# Mutating a nanobody against a PRTase-CE domain protein

The target was a PRTase-CE domain-containing protein from *Clostridium beijerinckii*.

Target sequence: MNVIGNDDLNNALEIAYSKLMRKAIEKGTRIKGDNTLFAGIGEGGKSGSMISYHFRIMNELSEENFLSDETFKYIEKGLVENIILVDDILSTGSQAKKEIEEITKHVLSLGVKNIFLLTVCGMCDGIKMVEDETKAYVFSAFEYSKDDTVMSLDSRFYEGIAYEKRKIIQNRIKQYGNICNNKMPLGYGGIGALIAMYYRMV

Starting nanobody, numbered sequentially along the chain: QVQLQESGGGLVQAGGSLRLSCAASGSISSLQDMGWYRQAPGKEREFVAAIFNSGITDYADSVKGRFTISRDNAKNTVYLQMNSLKPEDTAVYYCAVFTLSSDDFTYWGQGTQVTVSS

Modelled complex:
């Protein structure tokens, strides 16, 4: 059973960042404070803003390390080579794709070479879609497939439960998610069902 | 500024074991990832293992089940226990610390040679 709390979020971002740095070392890409800006994404920036704030505080980064109207001038001067985006959850990847494409449109002609995305949790299909369809590399601390979600009756969540009972349990989880979020049942693109499963797993 | 001192390398026969140590000193933030990389002659440096402040570990596929990374936070020291060594494990092993900083993002040790003979 996994519970996502503040300490877990900080540890997850540490893991995701380590994966990013391994890729950077592999590619000979230099990532330094003076050539890199961070930015939060997700839900019009609100959810990403909270996770990016925690990321900044835990890493003792200043606001000057983050994309803003003030720091965009560094991009215009050609000083920024890397943009590292931070989000909490990547499910289908559709929202992340839109935000990456918007940022890419504004910065690649100004010398930015690399766009990276750090997330706490990511669905493998969403990660693949974003990497296939944008310039970004995606690094999630915890990667999940449909086998890890309540949305697949063959998932590990249902191990030891008779198949017909699995359907009943799945339907109750869907109903619970719908009650809690009538706009997006089961959370952000369905990932809320995954997180609820982790809180309920024994 | 972080300084890293590796020790424990040497010559060992295939199937044998070695334990590497890496002591870190200097300015270390609370969010510090420590790990091991290796570089064989004529090859690029490759990831071996990492350990996080949380105690979570990660390994390259080629070493899973044979190598164990661990950490002594009181000593700021990370260890790599290498068992069932194979000739293809022969390399210079580097300790690394990853941090976010306006100055640098990665600190490396000097490296320690591991040679696995048949």
């Amino acid at each position: 059973m996994n519970v996502i709390g503040n300490d877990d979020l900080n540890n997850a971002l540490e893991i995701a960042y380590s994966k990013l740095m391994r890729k950077a070392i592999e590619k000979g890409t230099r990532i330094k404070g003076d050539n890199t800006l961070f930015a939060g994404i997700g839900e019009g920036g609100k959810s990403g803003s909270m996770i990016s704030y925690h990321f900044r505080i835990m890493n003792e980064l200043s606001e000057e390390n983050f994309l803003s109207d003030e720091t965009f001038k560094y991009i215009e001067k050609g000083l920024v080579e890397n943009i590292i985006l931070v989000d909490d959850i990547l499910s289908t990847g559709s929202q992340a794709k839109k935000e990456i494409e918007e940022i890419t449109k504004h910065v690649l002609s100004l010398g930015v070479k690399n766009i990276f995305l750090l997330t706490v949790c990511g669905m493998c299909d969403g990660i693949k879609m974003v990497e296939d369809e944008t310039k970004a590399y995606v690094f999630s601390a915890f990667e999940y497939s449909k086998d890890d979600t309540v949305m697949s009756l063959d998932s590990r969540f249902y191990e030891g439960i008779a198949y017909e009972k699995r359907k009943i349990i799945q339907n109750r989880i869907k109903q619970y998610g719908n009650i809690c979020n009538n706009k997006m049942p089961l959370g952000y693109g369905g990932i809320g069902a995954l997180i609820a499963m982790y809180y309920r797993m024994v | 500024q972080v300084q890293l001192q590796e020790s424990g390398g040497g010559l060992v026969q295939a199937g044998g074991s070695l334990r590497l140590s890496c002591a870190a000193s200097g300015s270390i933030s609370s969010l510090q990832d420590m790990g091991w990389y290796r570089q064989a002659p004529g090859k690029e440096r490759e990831f071996v293992a990492a350990i996080f402040n949380s105690g979570i570990t990660d390994y390259a596929d080629s070493v899973k089940g044979r190598f164990t990374i661990s950490r002594d936070n009181a000593k700021n020291t990370v260890y790599l226990q290498m068992n069932s060594l194979k000739p293809e494990d022969t390399a210079v092993y580097y300790c690394a610390v990853f941090t976010l900083s306006s100055d640098d993002f990665t600190y490396w040790g000097q490296g320690t040679q591991v040679t696995v003979s048949s």

All structures and binding changes here came from computed predictions of the interface, not from measurements.

## CDR3 and its neighbors

Versus the starting design, round 1's L31I/F105E was predicted to bind far worse. Leu31 in CDR1 had rested against the target's Glu14 and Asn59, and Phe105 in CDR3 against its Ile31 and Lys32. The variant could not be placed reliably on the target. Trading an aromatic ring for a carboxylate plausibly cost nonpolar packing, though either mutation could have contributed.

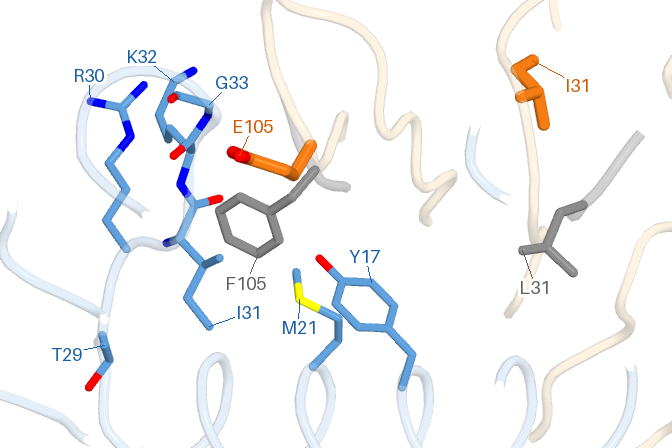
L31I/F105E with target residues including Met21, Ile31 and Lys32; old side chains are gray, new ones orange and target residues blue. In every panel, a dashed line is a polar contact in that particular model; only those that persist from model to model count as bonds in the text.

Round 2 brought L100S/S101T, which tended to worsen predicted binding. The nanobody's Leu100 had sat among the target's Tyr17, Phe38, Phe55, Asn59 and Leu61, while its neighbor Ser101 had no steady partner. The new complex was uncertain, but serine seemed too small and polar for such an aromatic patch.

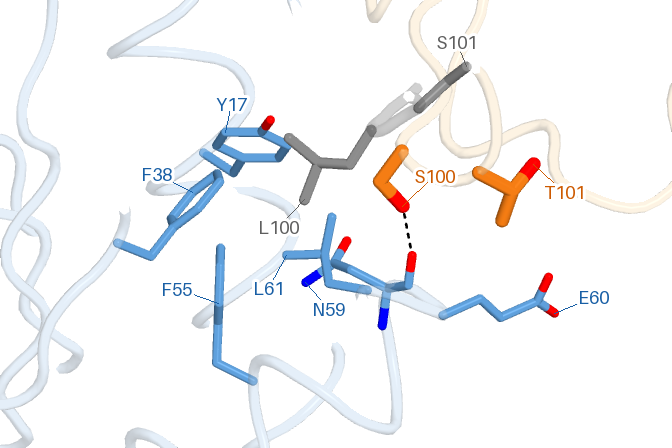
L100S/S101T beside the target's Tyr17, Phe38, Phe55, Asn59 and Leu61.

For D58Y/F105D in round 3, the computed verdict was strongly unfavorable. Asp58 in CDR2 had formed a salt bridge with the target's Arg22, which neutral tyrosine could not reproduce, and the nanobody's Phe105 again gave way to an acid. No dependable binding arrangement emerged, and the two effects could not be separated.

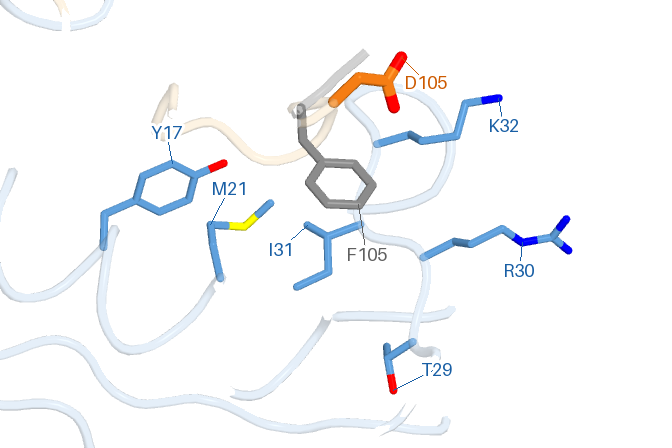
F105D laid onto the earlier design's pose, near the target's Met21, Ile31 and Lys32.

Once S101T/T106W was made in round 4, the nanobody was expected to grip more loosely than the starting design. In CDR3, Ser101 had made no lasting contact and Thr106 had only grazed the target's Met21 and Ile25. Tryptophan may have been too bulky there, but the variant's placement was too doubtful to tell.

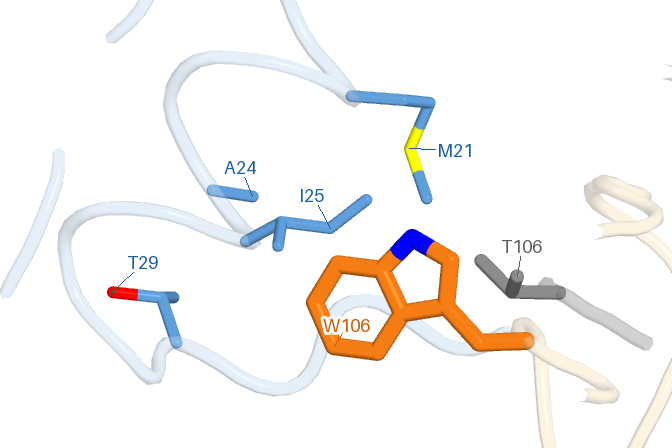
T106W beside the target's Met21, Ala24, Ile25 and Thr29.

Next to the starting design, still the best so far, round 5's D58N/F98W variant was modelled as binding far worse. Asparagine removed the charge that had paired with the target's Arg22. Tryptophan enlarged a CDR3 ring that had already lain against the target's Met21 and Ile25. Lost attraction and crowding were both possible, with no trustworthy structure to decide between them.

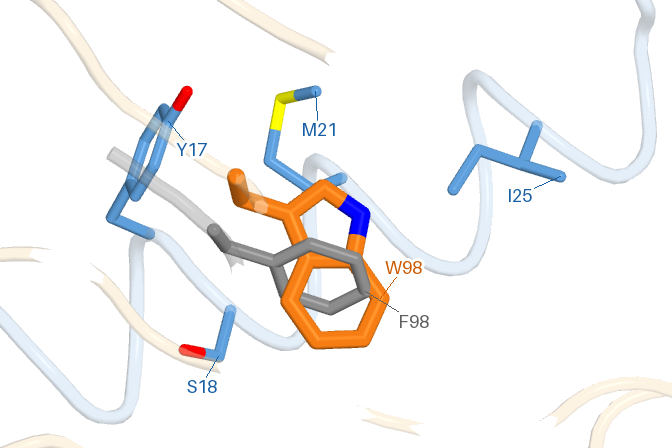
F98W with the target's Tyr17, Ser18, Met21 and Ile25.

## CDR2 and the target helix around Glu14

For predicted binding, round 6's F52L was beneficial, and it gave the new best design so far. Leucine kept this CDR2 position's packing against the target's Glu14, Ile15 and Ser18. Nearby, the nanobody's Ser54 left the target's Asn11 and gained backbone and side-chain hydrogen bonds to its Glu14. The smaller hydrophobic side chain probably let the loop settle more comfortably against the helix.

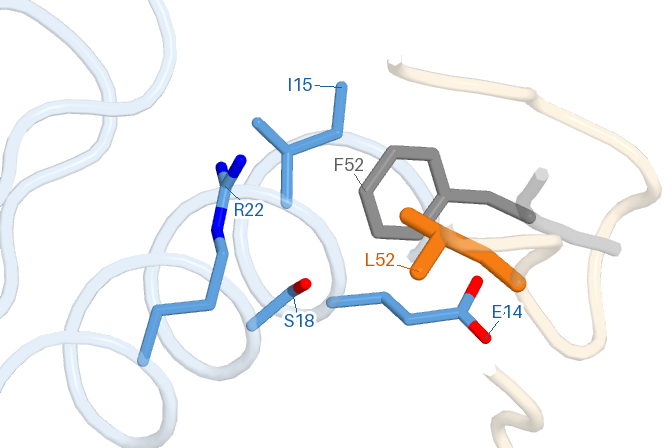
F52L with the target's Glu14, Ile15, Ser18 and Arg22.

Versus that design, N53R/L100I was predicted to bind better in round 7, and both mutations were kept. Where Asn53 in CDR2 had offered a backbone hydrogen bond to the target's Glu14, arginine formed a salt bridge with it and hydrogen-bonded to the target's Asn59 and Met58 backbone. Ile100 retained the target's Tyr17, Phe55 and Asn59 as partners and exchanged Leu61 for Phe38.

CDR1 responded too. Its Gln32 engaged the target's Tyr17 and Asn59, while its Asp33 hydrogen-bonded to the target's Ser18 and no longer sat close to the like-charged Glu14. Better charge matching was a likely explanation, although neither mutation was tried alone.

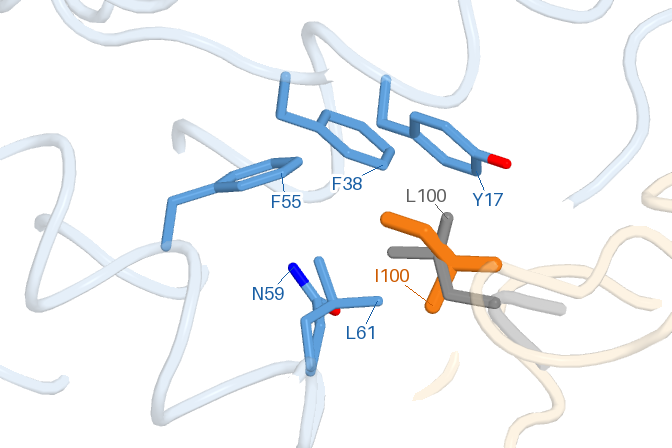
L100I among the target's Tyr17, Phe38, Phe55, Asn59 and Leu61.

Round 8 introduced L52F/F98L, which tended to worsen computed binding sharply. It undid the helpful CDR2 change from round 6 and removed the CDR3 ring that now lay across the target's Met21, Arg22 and Ile25. The prediction settled on no clear complex. Leucine may have covered that stretch of helix less well, but its share of the loss was unknown.

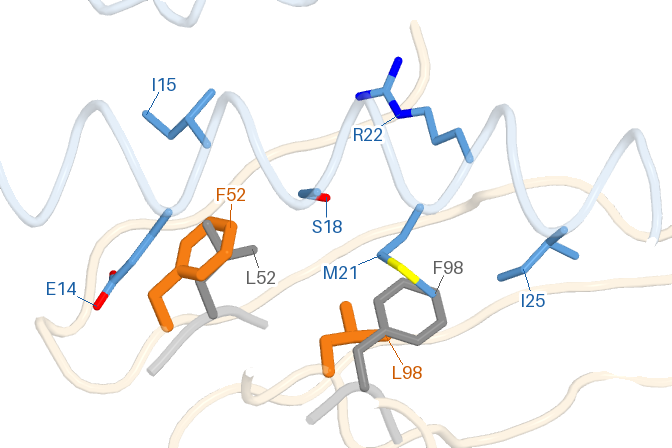
L52F/F98L with the target's Glu14, Ile15, Ser18, Met21, Arg22 and Ile25.

For D33E/I100L in round 9, the prediction was essentially no effect, so the round 7 design stayed. The longer Glu33 in CDR1 kept the hydrogen bond to the target's Ser18 and reached its Arg22 for a salt bridge. Leu100 touched the same target residues as isoleucine had, suggesting that either could fill the patch. The added salt bridge brought no evident net gain, perhaps because pairing charges also means stripping water from them.

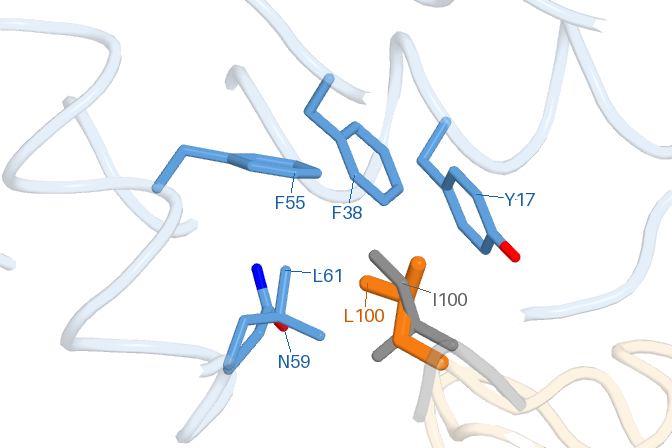
I100L among the target's Tyr17, Phe38, Phe55, Asn59 and Leu61.

Once L52I/F105T was made in round 10, the modelled grip was looser than that of the best design so far. Ile52 touched the target's Asn11 and Glu14 but no longer Ile15 or Ser18, and the nanobody's Ser54 lost its hydrogen bonds to Glu14. Phe105 had spanned the target's Met21, Ile31, Lys32, Gly33 and Phe38, whereas threonine held only Ile31, through packing and a hydrogen bond to its backbone. Either the altered branching in CDR2 or the smaller surface in CDR3 could have been responsible.

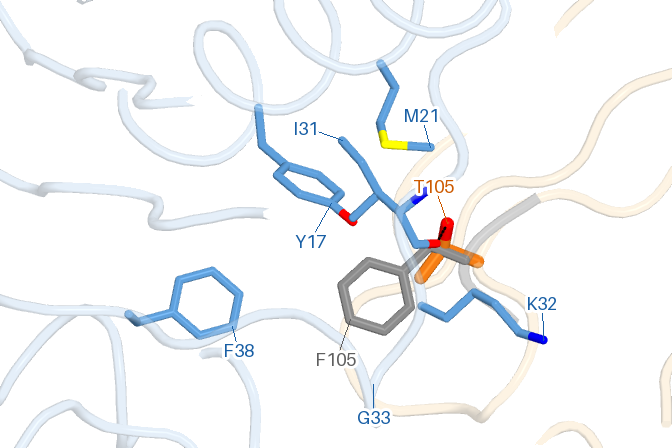
F105T near the target's Met21, Ile31, Lys32, Gly33 and Phe38.

## CDR1

Next to the best design so far, round 11's S30N variant was predicted to bind about equally well, and it was not adopted. Neither serine nor asparagine at this CDR1 position made a steady contact with the target, so exchanging these small polar residues presumably changed little.

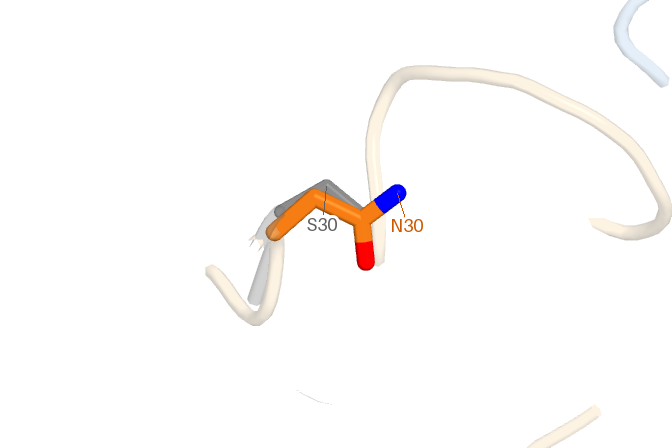
S30N, with no target residue close enough to be drawn.

## CDR3 and the target loop around Gly33

For computed binding, round 12's D103G was roughly neutral and was not carried forward. Aspartate and glycine at this CDR3 position both made a backbone hydrogen bond to the backbone of the target's Gly33. That bond needed no side chain, which probably explained the tolerance.

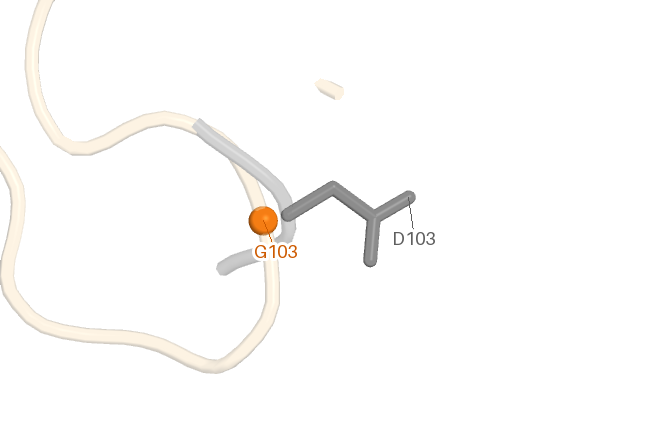
D103G, with no target residue near enough to appear.

Versus the best design so far, round 13's S102Y/D104W bound worse in the prediction. Ser102 had brushed the target's Gly33, and tyrosine found no stable partner. Trp104 gave up aspartate's salt bridge to the target's Arg30 and spread over its Ile31, Lys32, Gly33, Thr36, Phe38, Leu61 and Asn65. Meanwhile, Gln32 and Asp33 in CDR1 lost their hydrogen bonds to the target. The bulky rings may have bought local packing at the expense of the fit elsewhere.

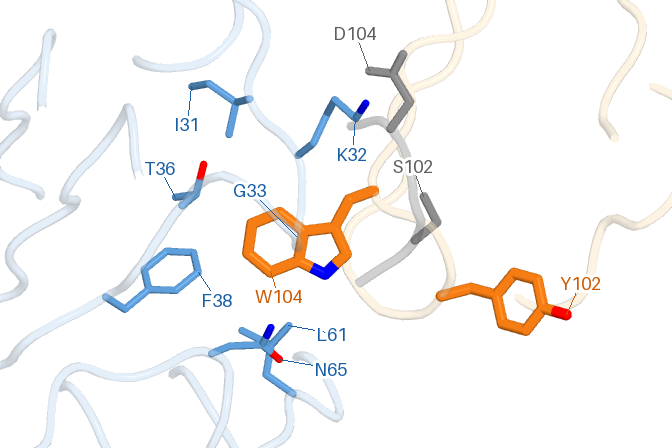
S102Y/D104W with target residues including Gly33, Thr36, Phe38 and Leu61.

Round 14 brought S102R/F105L, which tended to weaken predicted binding greatly. Arg102, like serine, only skimmed the target's Gly33. Leu105 still lay on the target's Ile31, Lys32 and Gly33, but lacked phenylalanine's reach to Met21 and Phe38 and its backbone hydrogen bond with Ile31. The nanobody's Asp33 and Leu52 also lost hold of the target's Ser18, and Asp33 was again near the negative Glu14. The pair appeared to disturb the interface well beyond CDR3.

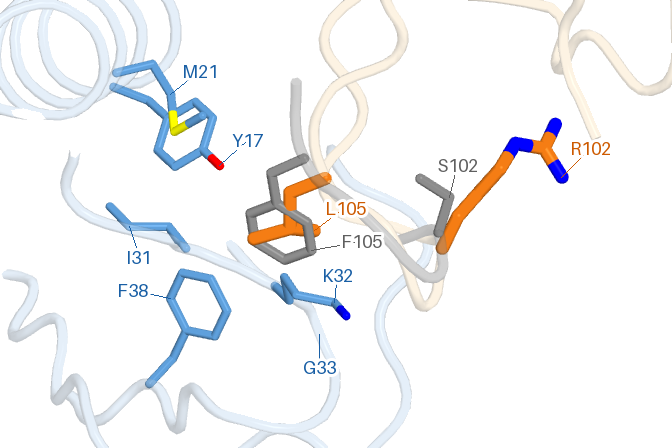
S102R/F105L near the target's Met21, Ile31, Lys32, Gly33 and Phe38.

For S102G/T106L in round 15, the computed verdict was favorable, making this the best design so far. Gly102 turned a glancing contact with the target's Gly33 into a hydrogen bond between backbones. Leu106 packed against the target's Ile25, which threonine had hardly reached. Glycine's backbone freedom and leucine's longer nonpolar side chain could each have helped, and the gain came despite the nanobody's Asp104 losing its salt bridge to the target's Arg30.

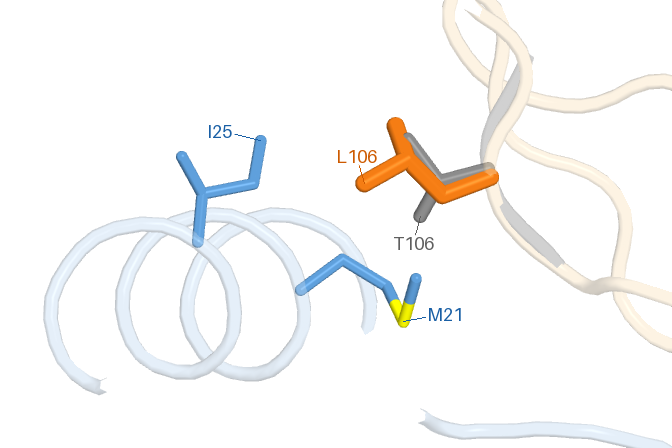
T106L beside the target's Met21 and Ile25.

Once G102F was made in round 16, the nanobody was expected to hold the target more loosely than the round 15 design. The backbone hydrogen bond to the target's Gly33 disappeared, and phenylalanine made only faint contact in return. This single mutation supported the idea that glycine let CDR3 adopt the shape needed for that bond.

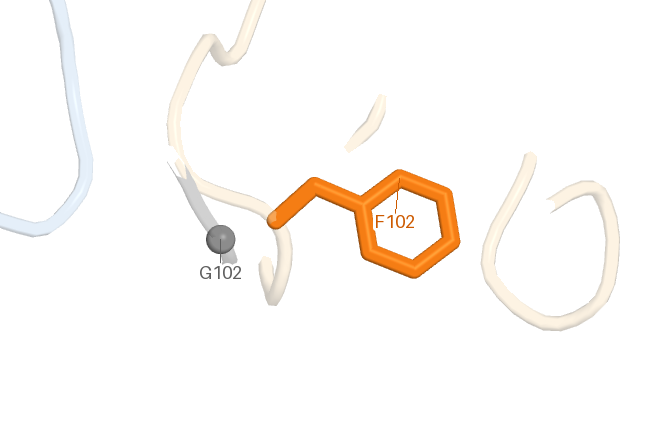
G102F, with no target residue within drawing distance.

## The target's Arg22 and aromatic patch

Next to the best design so far, round 17's D58S/I100E variant was predicted to bind far worse and was set aside. Serine could not keep the CDR2 salt bridge to the target's Arg22. Glutamate put a charge where Ile100 had nestled among the target's Tyr17, Phe38, Phe55 and Asn59, a costly place to bury one. Both were plausible causes, but the variant had no reliable position on the target.

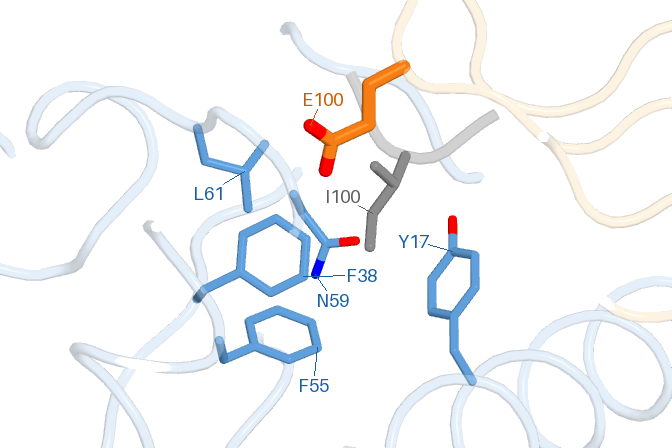
I100E laid onto the earlier design's pose, among the target's Tyr17, Phe38, Phe55 and Asn59.

## What this target wants from a binder

The best design overall came from round 15 and carried F52L/N53R/L100I/S102G/T106L. It was predicted to bind far better than the start, with a confidently modelled interface.

Final sequence: QVQLQESGGGLVQAGGSLRLSCAASGSISSLQDMGWYRQAPGKEREFVAAILRSGITDYADSVKGRFTISRDNAKNTVYLQMNSLKPEDTAVYYCAVFTISGDDFLYWGQGTQVTVSS

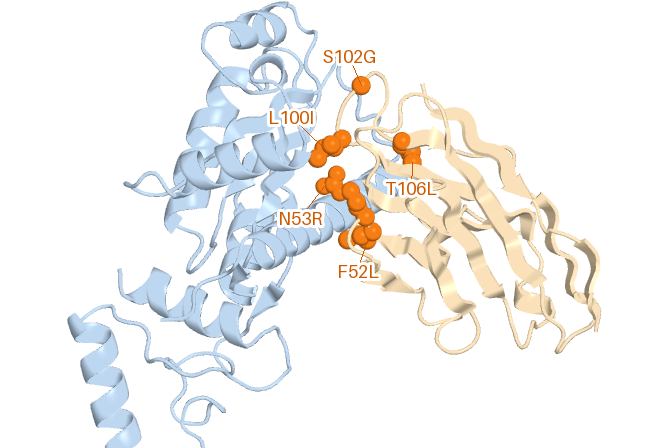
The whole final complex, with the target pale blue, the nanobody pale orange and side chains that differ from the start as orange spheres.

Along the target's helix, the predictions favored leucine at nanobody position 52, with Arg53 and Ser54 supplying positive charge and hydrogen bonds to the target's Glu14. An acid at position 33 hydrogen-bonded to the target's Ser18, and Asp58 paired with its Arg22. The nanobody's Phe98 and Leu106, with framework residues Tyr37 and Trp108, covered the target's Ile25.

Elsewhere in CDR3, the predictions favored isoleucine or leucine at 100 for the aromatic patch, glycine at 102 for backbone pairing, and phenylalanine at 105 to span the target's helix and loop. Nanobody positions 30 and 103 tolerated the substitutions tried.

The predictions argued against removing the acid at nanobody position 58, putting a polar or charged residue at 100, or replacing Phe98 or Phe105, although all of that evidence came from paired mutations. They also disfavored variants with bulky side chains at 102 or tryptophan at 104 or 106, even when a larger residue touched more of the target.